User: The target is Ragulator complex protein LAMTOR3 from Trichuris.

Target sequence: MSSVERLRKYVKEVAGRVEQVYEVIFTDRDGVPIFKCTVDSSVEMASLPPFLTTQAVALDQLAKIGVGNLKYVAFFYNQYQVVLIQYGVTHLTLIASAHANTSRLLDLGKDLFPLIQKFQSVAAHAANH

Starting minibinder: MEILNPRIWIAGEDGSEFYFRAKIEYDGDKTTLYISPASPDLERIILRHKGKSYEIEYLDSNRYRIRKI

Advisor: All structures and outcomes here are computed predictions, not laboratory measurements.

User: The first trial mutates the binder with Arg7→Ala, Ile8→Leu, Glu13→Met and Asp14→Ala. What happens?

Advisor: Arg7 makes backbone hydrogen bonds with target Phe76, Ile8 contacts target Phe75, Glu13 meets target Asn69 and Lys71, and Asp14 grazes target Val67. The set is predicted to diminish binding sharply. No reliable pose emerges, so no single cause can be identified.

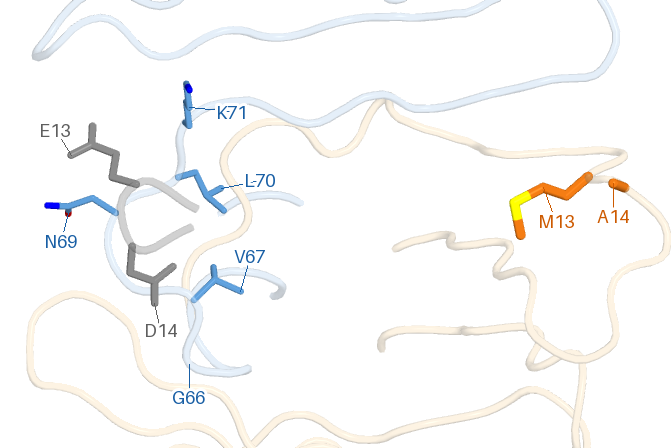
Glu13→Met and Asp14→Ala overlaid on the earlier pose near target Val67, Asn69 and Lys71, with old side chains gray, new ones orange and target residues blue. Here and below, any dashes link polar atoms that lie close in one sampled model; the text follows the consensus of the predictions, so the two can differ.

User: What about Leu4→Ala, Ile10→Glu and Glu13→Arg?

Advisor: Leu4 rests on target Phe51 and Tyr77, Ile10 on target Leu62 and Val73, and Glu13 on target Asn69 and Lys71. Expected affinity is greatly reduced, with no dependable pose. Burying glutamate among hydrophobic side chains may be costly.

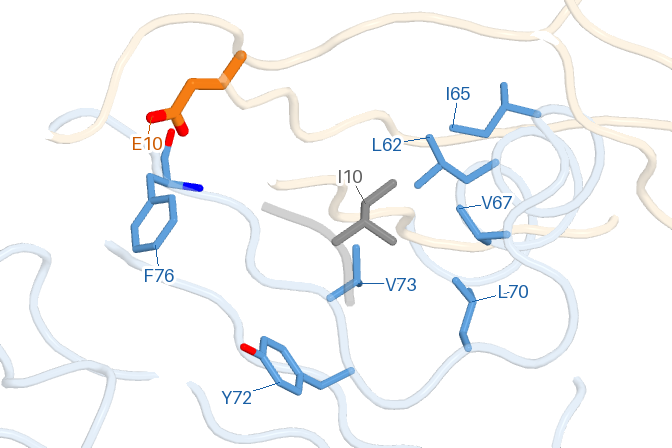
Ile10→Glu overlaid on the earlier pose near target Leu62 and Val73.

User: And Ile66→Val alone?

Advisor: Ile66 leans on target Ile65. Predicted binding is essentially unchanged. Valine keeps that contact, suggesting the extra methyl group matters little here. The starting design remains the baseline.

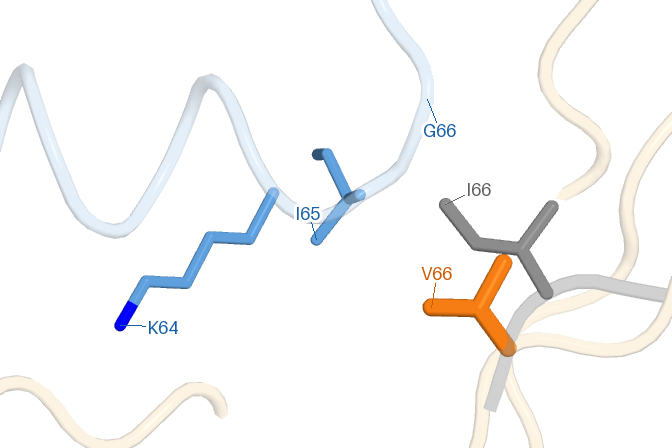
Ile66→Val beside target Ile65.

User: How do Pro6→Lys, Glu13→Gln and Ile35→Met fare?

Advisor: Pro6, in a loop, contacts target Phe75 and Tyr77, Glu13 meets target Asn69 and Lys71, and Ile35 brushes target Ile65. These mutations are expected to reduce affinity severely, leaving the pose uncertain. Losing Glu13's charge beside a lysine might contribute.

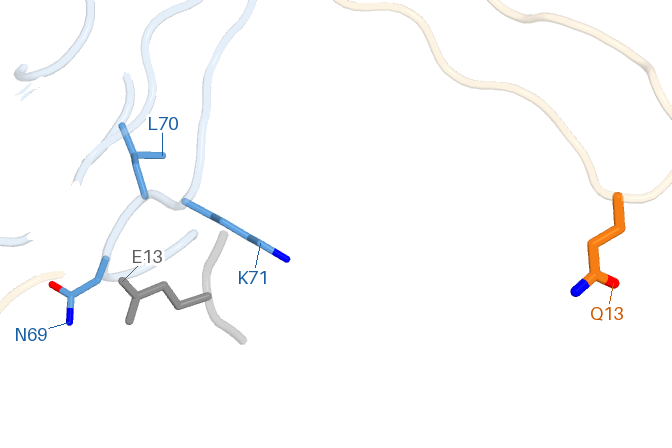
Glu13→Gln overlaid on the earlier pose near target Asn69 and Lys71.

User: Suppose Pro6→Lys comes with Asp14→Asn and Glu17→Leu?

Advisor: Pro6 sits against target Phe75 and Tyr77, while Asp14 and Glu17 only skim target Val67 and Tyr72, respectively. Predicted binding diminishes steeply, again without a reliable pose. Flexible, charged lysine may replace proline poorly against aromatic rings, though neither trial isolates it.

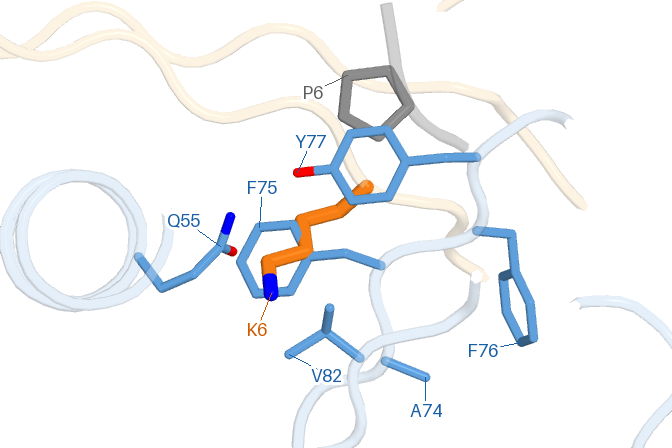
Pro6→Lys overlaid on the earlier pose near target Phe75 and Tyr77.

User: What do Trp9→Arg, Ala11→Gly and Glu55→Asn do?

Advisor: Trp9 and Ala11 both touch target Tyr72, and their backbones pair with the target strand at Lys71, Tyr72 and Ala74. Glu55 has no lasting contact. The trio is expected to enhance affinity and becomes the baseline.

The pose shifts but the pairing survives. Arg9 keeps a hydrogen bond to target Tyr72 and reaches target Phe76, while binder Glu17 also bonds to Tyr72. Arginine's long chain may suit these rings, although the credit cannot be divided.

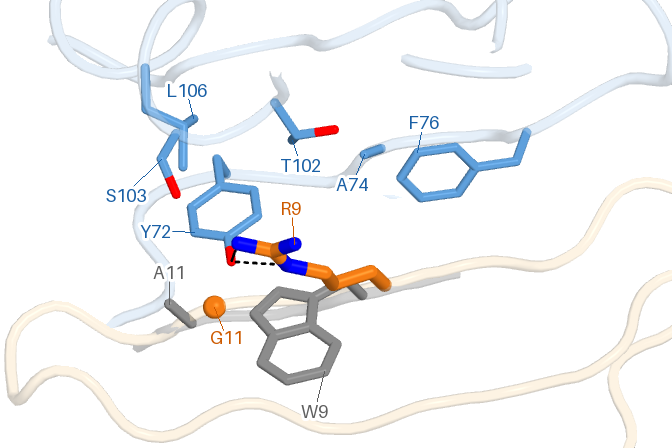
Trp9→Arg and Ala11→Gly near target Tyr72, Ala74 and Phe76.

User: Next come Phe18→Tyr, Tyr26→Ile, His49→Gln and Lys68→Gln.

Advisor: Phe18 contacts target Val67, Tyr26 hardly reaches target Pro50, and the others have no steady partners. Together they are predicted to boost binding, and all are carried forward.

In a shifted pose, Tyr18 retains target Val67, while Ile26, Gln49 and Gln68 meet target Thr54, Ile65 and Val57, respectively. Broader coverage of that target helix plausibly helps.

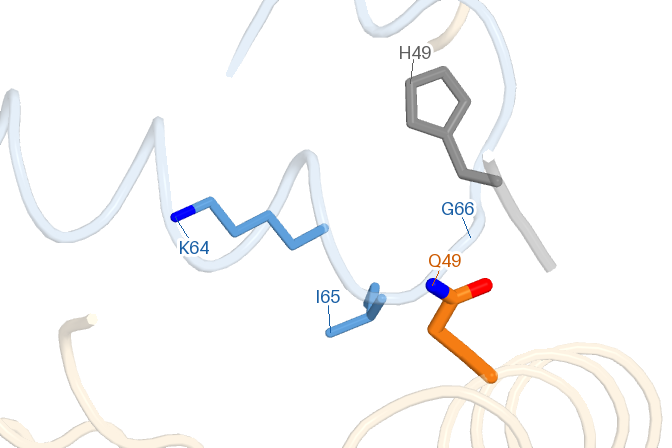
His49→Gln near target Ile65 and Gly66, with the old binder overlaid on the new pose.

User: What about Thr31→Gln by itself?

Advisor: Thr31 touches target Val57, and its backbone hydrogen-bonds to target Gln61. The mutation is expected to reduce affinity. Gln31 instead meets target Pro50 and bonds to target Thr54. The binder shifts, separating its Ile8 from target Leu62 and its Ile10 from target Val67, which may outweigh the new bond.

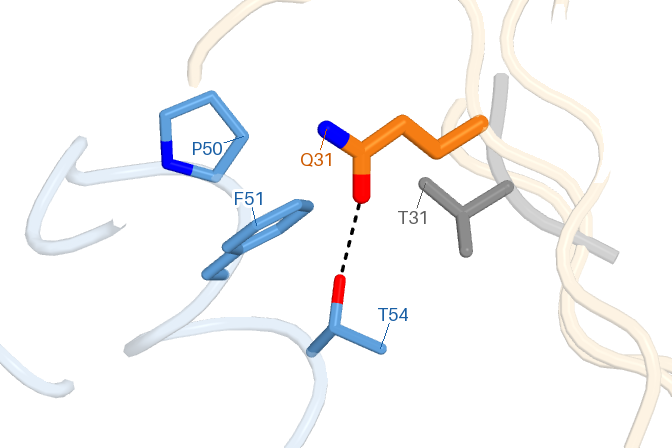
Thr31→Gln near target Pro50 and Thr54, with the old binder overlaid on the new pose.

User: And Thr31→Gln with Gly12→Ala and Arg48→Glu?

Advisor: Thr31 holds target Val57 and Gln61, Gly12 grazes target Asn69, Leu70 and Lys71, and Arg48 has no stable contact. The combination is predicted to diminish binding. Gln31 again turns to target Pro50 and Thr54, possibly the same difficulty, while Ala12 and Glu48 add no firm contacts.

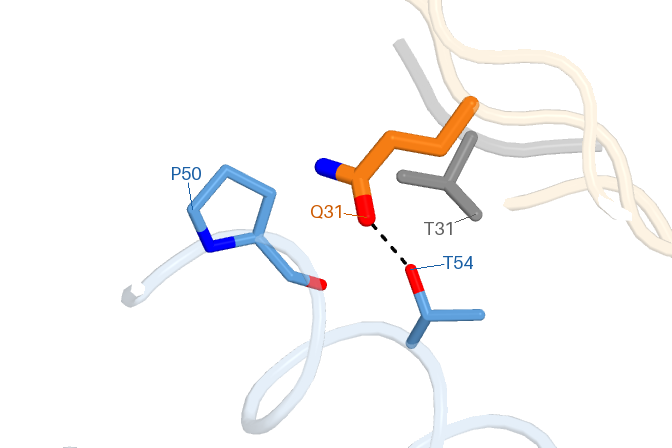
Thr31→Gln near target Pro50 and Thr54, with the old binder overlaid on the new pose.

User: How about Phe20→Met, Thr31→Gln and Ile35→Val?

Advisor: Phe20 and Ile35 both contact target Leu62, Ile35 also target Ile65, and Thr31 target Val57 and Gln61. Expected affinity is reduced. Met20 retains target Leu62 and Gln31 touches target Thr54, but Val35 scarcely reaches the target, so thinner hydrophobic packing may contribute.

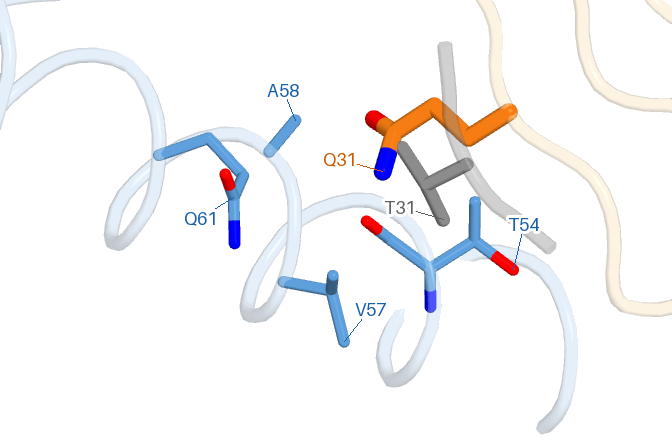
Thr31→Gln near target Thr54, Val57 and Gln61.

User: What does Gly12→Ala do alone?

Advisor: Gly12 lightly touches target Asn69, Leu70 and Lys71. This mutation is predicted to boost binding and joins the baseline. Ala12 adds only a faint touch on target Val67, so contacts explain little. Alanine may steady the strand by restricting backbone motion.

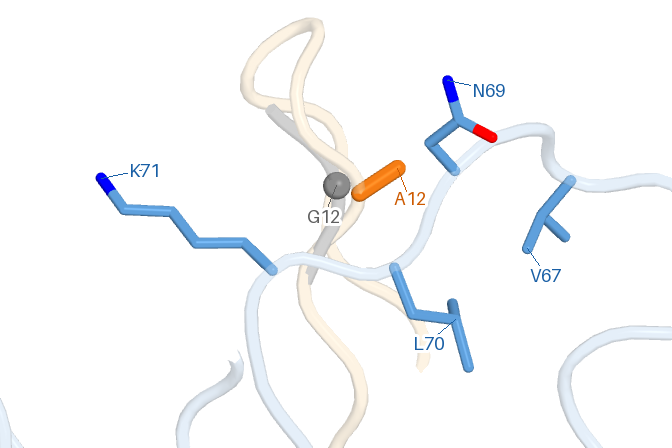
Gly12→Ala near target Val67, Asn69, Leu70 and Lys71.

User: Then Ile35→Leu, Ile46→Leu and Arg67→Ile?

Advisor: Ile35 lies against target Leu62 and Ile65. Ile46 grazes target Ile65, and Arg67 target Gln61 and Lys64. A large reduction in affinity is expected. Leu46 now contacts target Ile65, but Leu35 loses it, and binder Thr31 leaves target Val57 and Gln61. Side-chain shape may matter here as well as hydrophobicity.

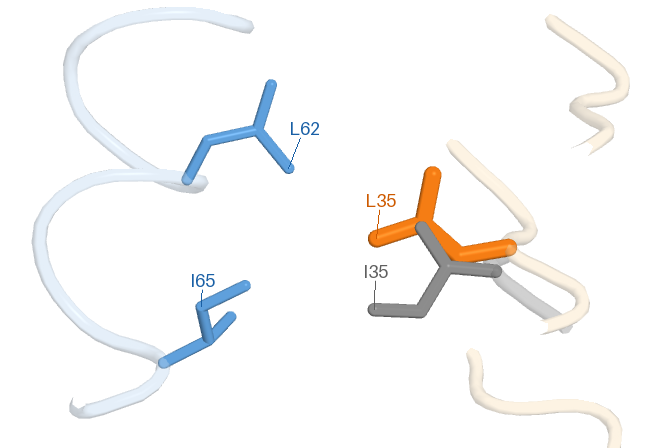
Ile35→Leu beside target Leu62 and Ile65.

User: What follows from Thr31→Gln, Ile66→Val and Ile69→Asp?

Advisor: Thr31 contacts target Val57, Ile66 contacts target Gln61 and Ile65, and both bond to Gln61 through their backbones. Ile69 brushes target Lys64. The set is predicted to diminish binding greatly. Gln31 moves to target Phe51, while Val66 and Asp69 have no steady contacts. Valine was tolerated in the starting design, so the combination or changed surroundings may be responsible.

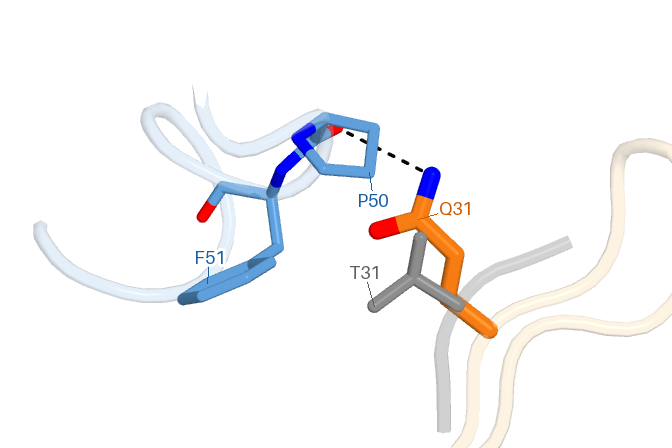
Thr31→Gln near target Pro50 and Phe51, with the old binder overlaid on the new pose.

User: And Glu2→Lys, Leu4→Val and Arg9→Ile?

Advisor: Glu2 has no steady partner, Leu4 touches target Phe51, and Arg9 contacts and hydrogen-bonds to target Tyr72. These are expected to reduce affinity sharply. Val4 switches to target Tyr77. Ile9 keeps its backbone pairing and touches target Phe76 but loses Tyr72, perhaps because it is too short.

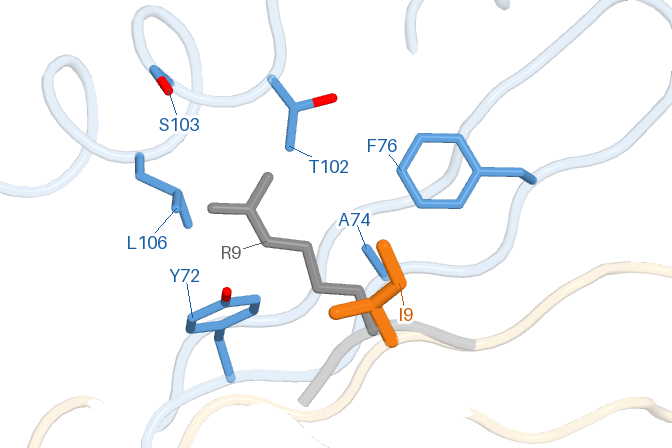
Arg9→Ile near target Tyr72, Ala74 and Phe76.

User: How does Thr31→Gln alone fare on the Ala12 baseline?

Advisor: Thr31 still engages target Val57 and Gln61. The mutation is predicted to diminish binding. Gln31 keeps both and bonds to the backbone of target Thr54, but binder Ile10, Phe20 and Ile35 each lose a hydrophobic contact. Those losses may outweigh the local gain.

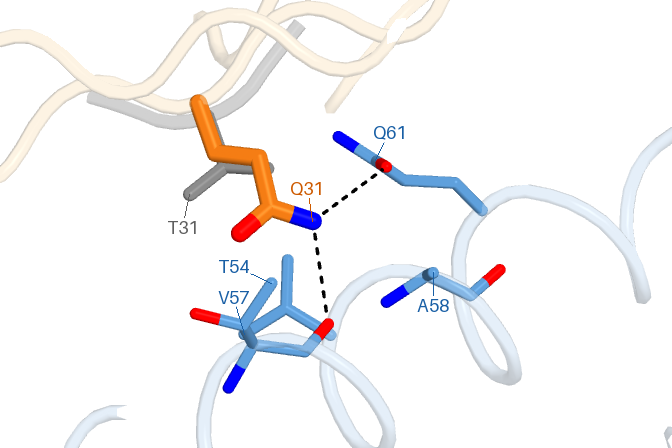
Thr31→Gln near target Thr54, Val57 and Gln61.

User: What about Arg7→Phe, Ile8→Asp, Gly11→Phe and Tyr18→Arg?

Advisor: Arg7 pairs with target Phe76, and Gly11 with target Lys71 and Tyr72. Ile8 contacts target Leu62 and Phe75, and Tyr18 target Val67. Predicted binding diminishes drastically, and no credible pose remains. Charges on hydrophobic patches and crowding at binder position 11 are plausible causes.

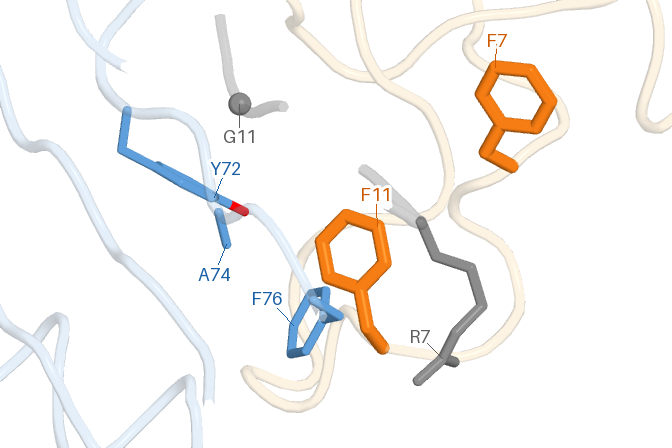
Gly11→Phe and Arg7→Phe overlaid on the earlier pose near target Tyr72 and Phe76.

User: And Leu4→Glu, Arg9→Trp, Gly11→Ser and Asn55→Val?

Advisor: Leu4 touches target Phe51, Arg9 and Gly11 both bond to target Tyr72, and Asn55 contacts target Lys64. The group is expected to reduce affinity greatly. Glu4 bonds to target Asn78, and Trp9 and Ser11 rest on target Tyr72. However, the target Phe51 and Lys64 contacts go, and binder Ile10 leaves target Val67 and Leu70, suggesting a poorer fit overall.

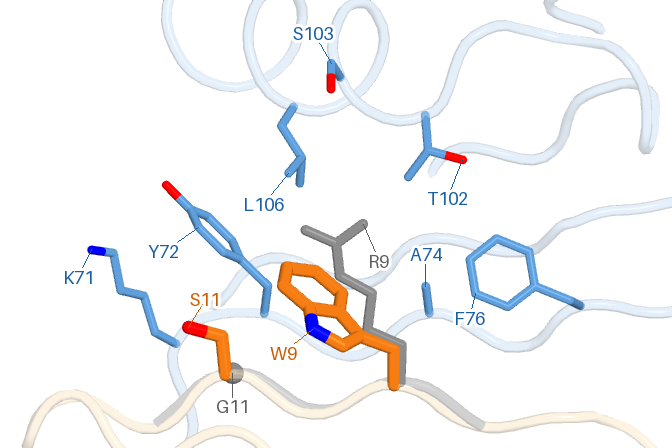
Arg9→Trp and Gly11→Ser near target Tyr72, Ala74 and Leu106.

User: What happens with Asn5→Glu, Tyr19→Glu and Thr31→Gln?

Advisor: Asn5 and Tyr19 have no steady target contacts, while Thr31 engages target Val57 and Gln61. Together the mutations are expected to enhance affinity, giving a new baseline.

Gln31 lies on target Thr54 and Val57, bonding to Thr54's backbone and, through both side chain and backbone, to target Gln61. Since Gln31 alone was unfavorable, one or both glutamates apparently matter. Neither touches the target steadily, so contacts do not explain how.

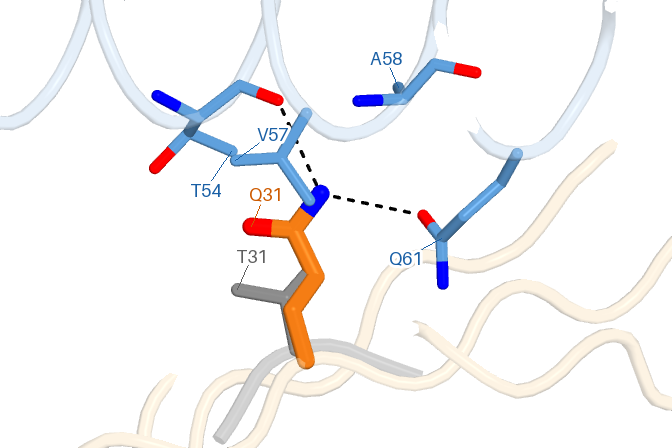
Thr31→Gln near target Thr54, Val57 and Gln61.

User: How about Pro6→Met, Arg9→Met and Ala12→Tyr?

Advisor: Pro6 contacts target Phe75 and Tyr77, Arg9 target Tyr72 and Phe76, and Ala12 skims target Val67 and Asn69 through Lys71. Predicted binding is greatly diminished. The methionines keep those partners and Tyr12 presses on target Gly68, Asn69 and Leu70, but binder Leu4, Ile8 and Tyr18 lose contacts. Tyrosine's bulk may disturb the fit.

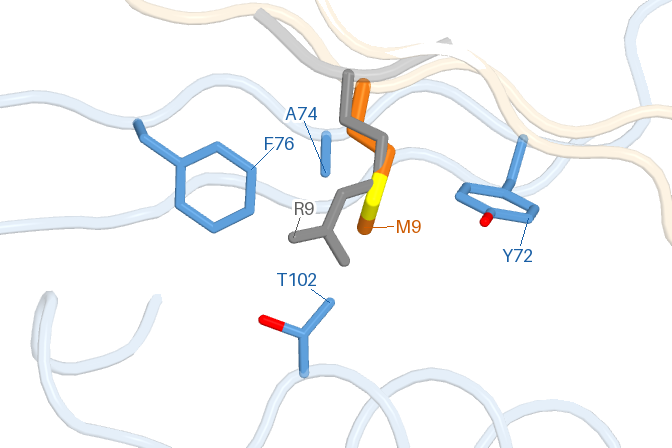
Arg9→Met near target Tyr72 and Phe76.

User: Which design is best overall, and what does this target want?

Advisor: The baseline that added Glu5, Glu19 and Gln31 is best, with a confidently modelled interface and far stronger predicted binding than the start.

Final sequence: MEILEPRIRIGAEDGSEYEFRAKIEIDGDKQTLYISPASPDLERIILRQKGKSYNIEYLDSNRYRIRQI

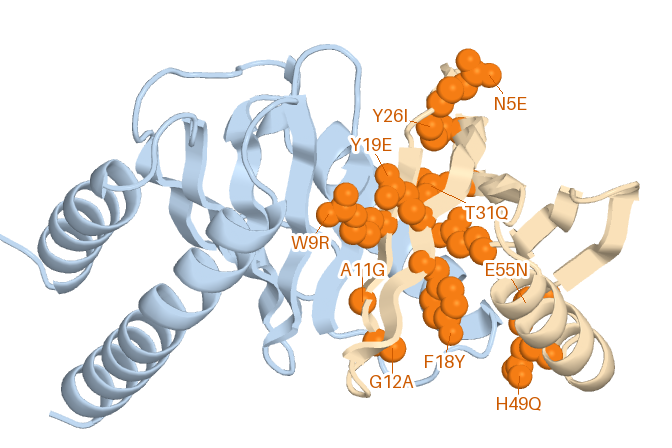
The final complex, with the target pale blue, the binder pale orange and side chains that differ from the start as orange spheres.

The predictions favor a binder strand, positions 7 to 11, paired with target Lys71 through Phe76. They favor long Arg9 across target Tyr72 and Phe76, small Gly11 and Ala12, and Glu13 beside target Asn69 and Lys71.

Hydrophobic binder side chains carry much of the rest: Leu4 and Pro6 at target Phe51, Phe75 and Tyr77, and Ile8, Ile10, Tyr18, Phe20, Ile35 and Ile66 across target Leu62, Ile65, Val67 and Val73. Polar Gln31 suits target Thr54 and Gln61, but is favored only alongside Glu5 and Glu19.

The predictions disfavor charges at those hydrophobic positions, bulk at binder positions 11 and 12, and hydrogen bonds gained at the expense of packing. Most of these preferences come from grouped mutations, so they are less certain for any single residue.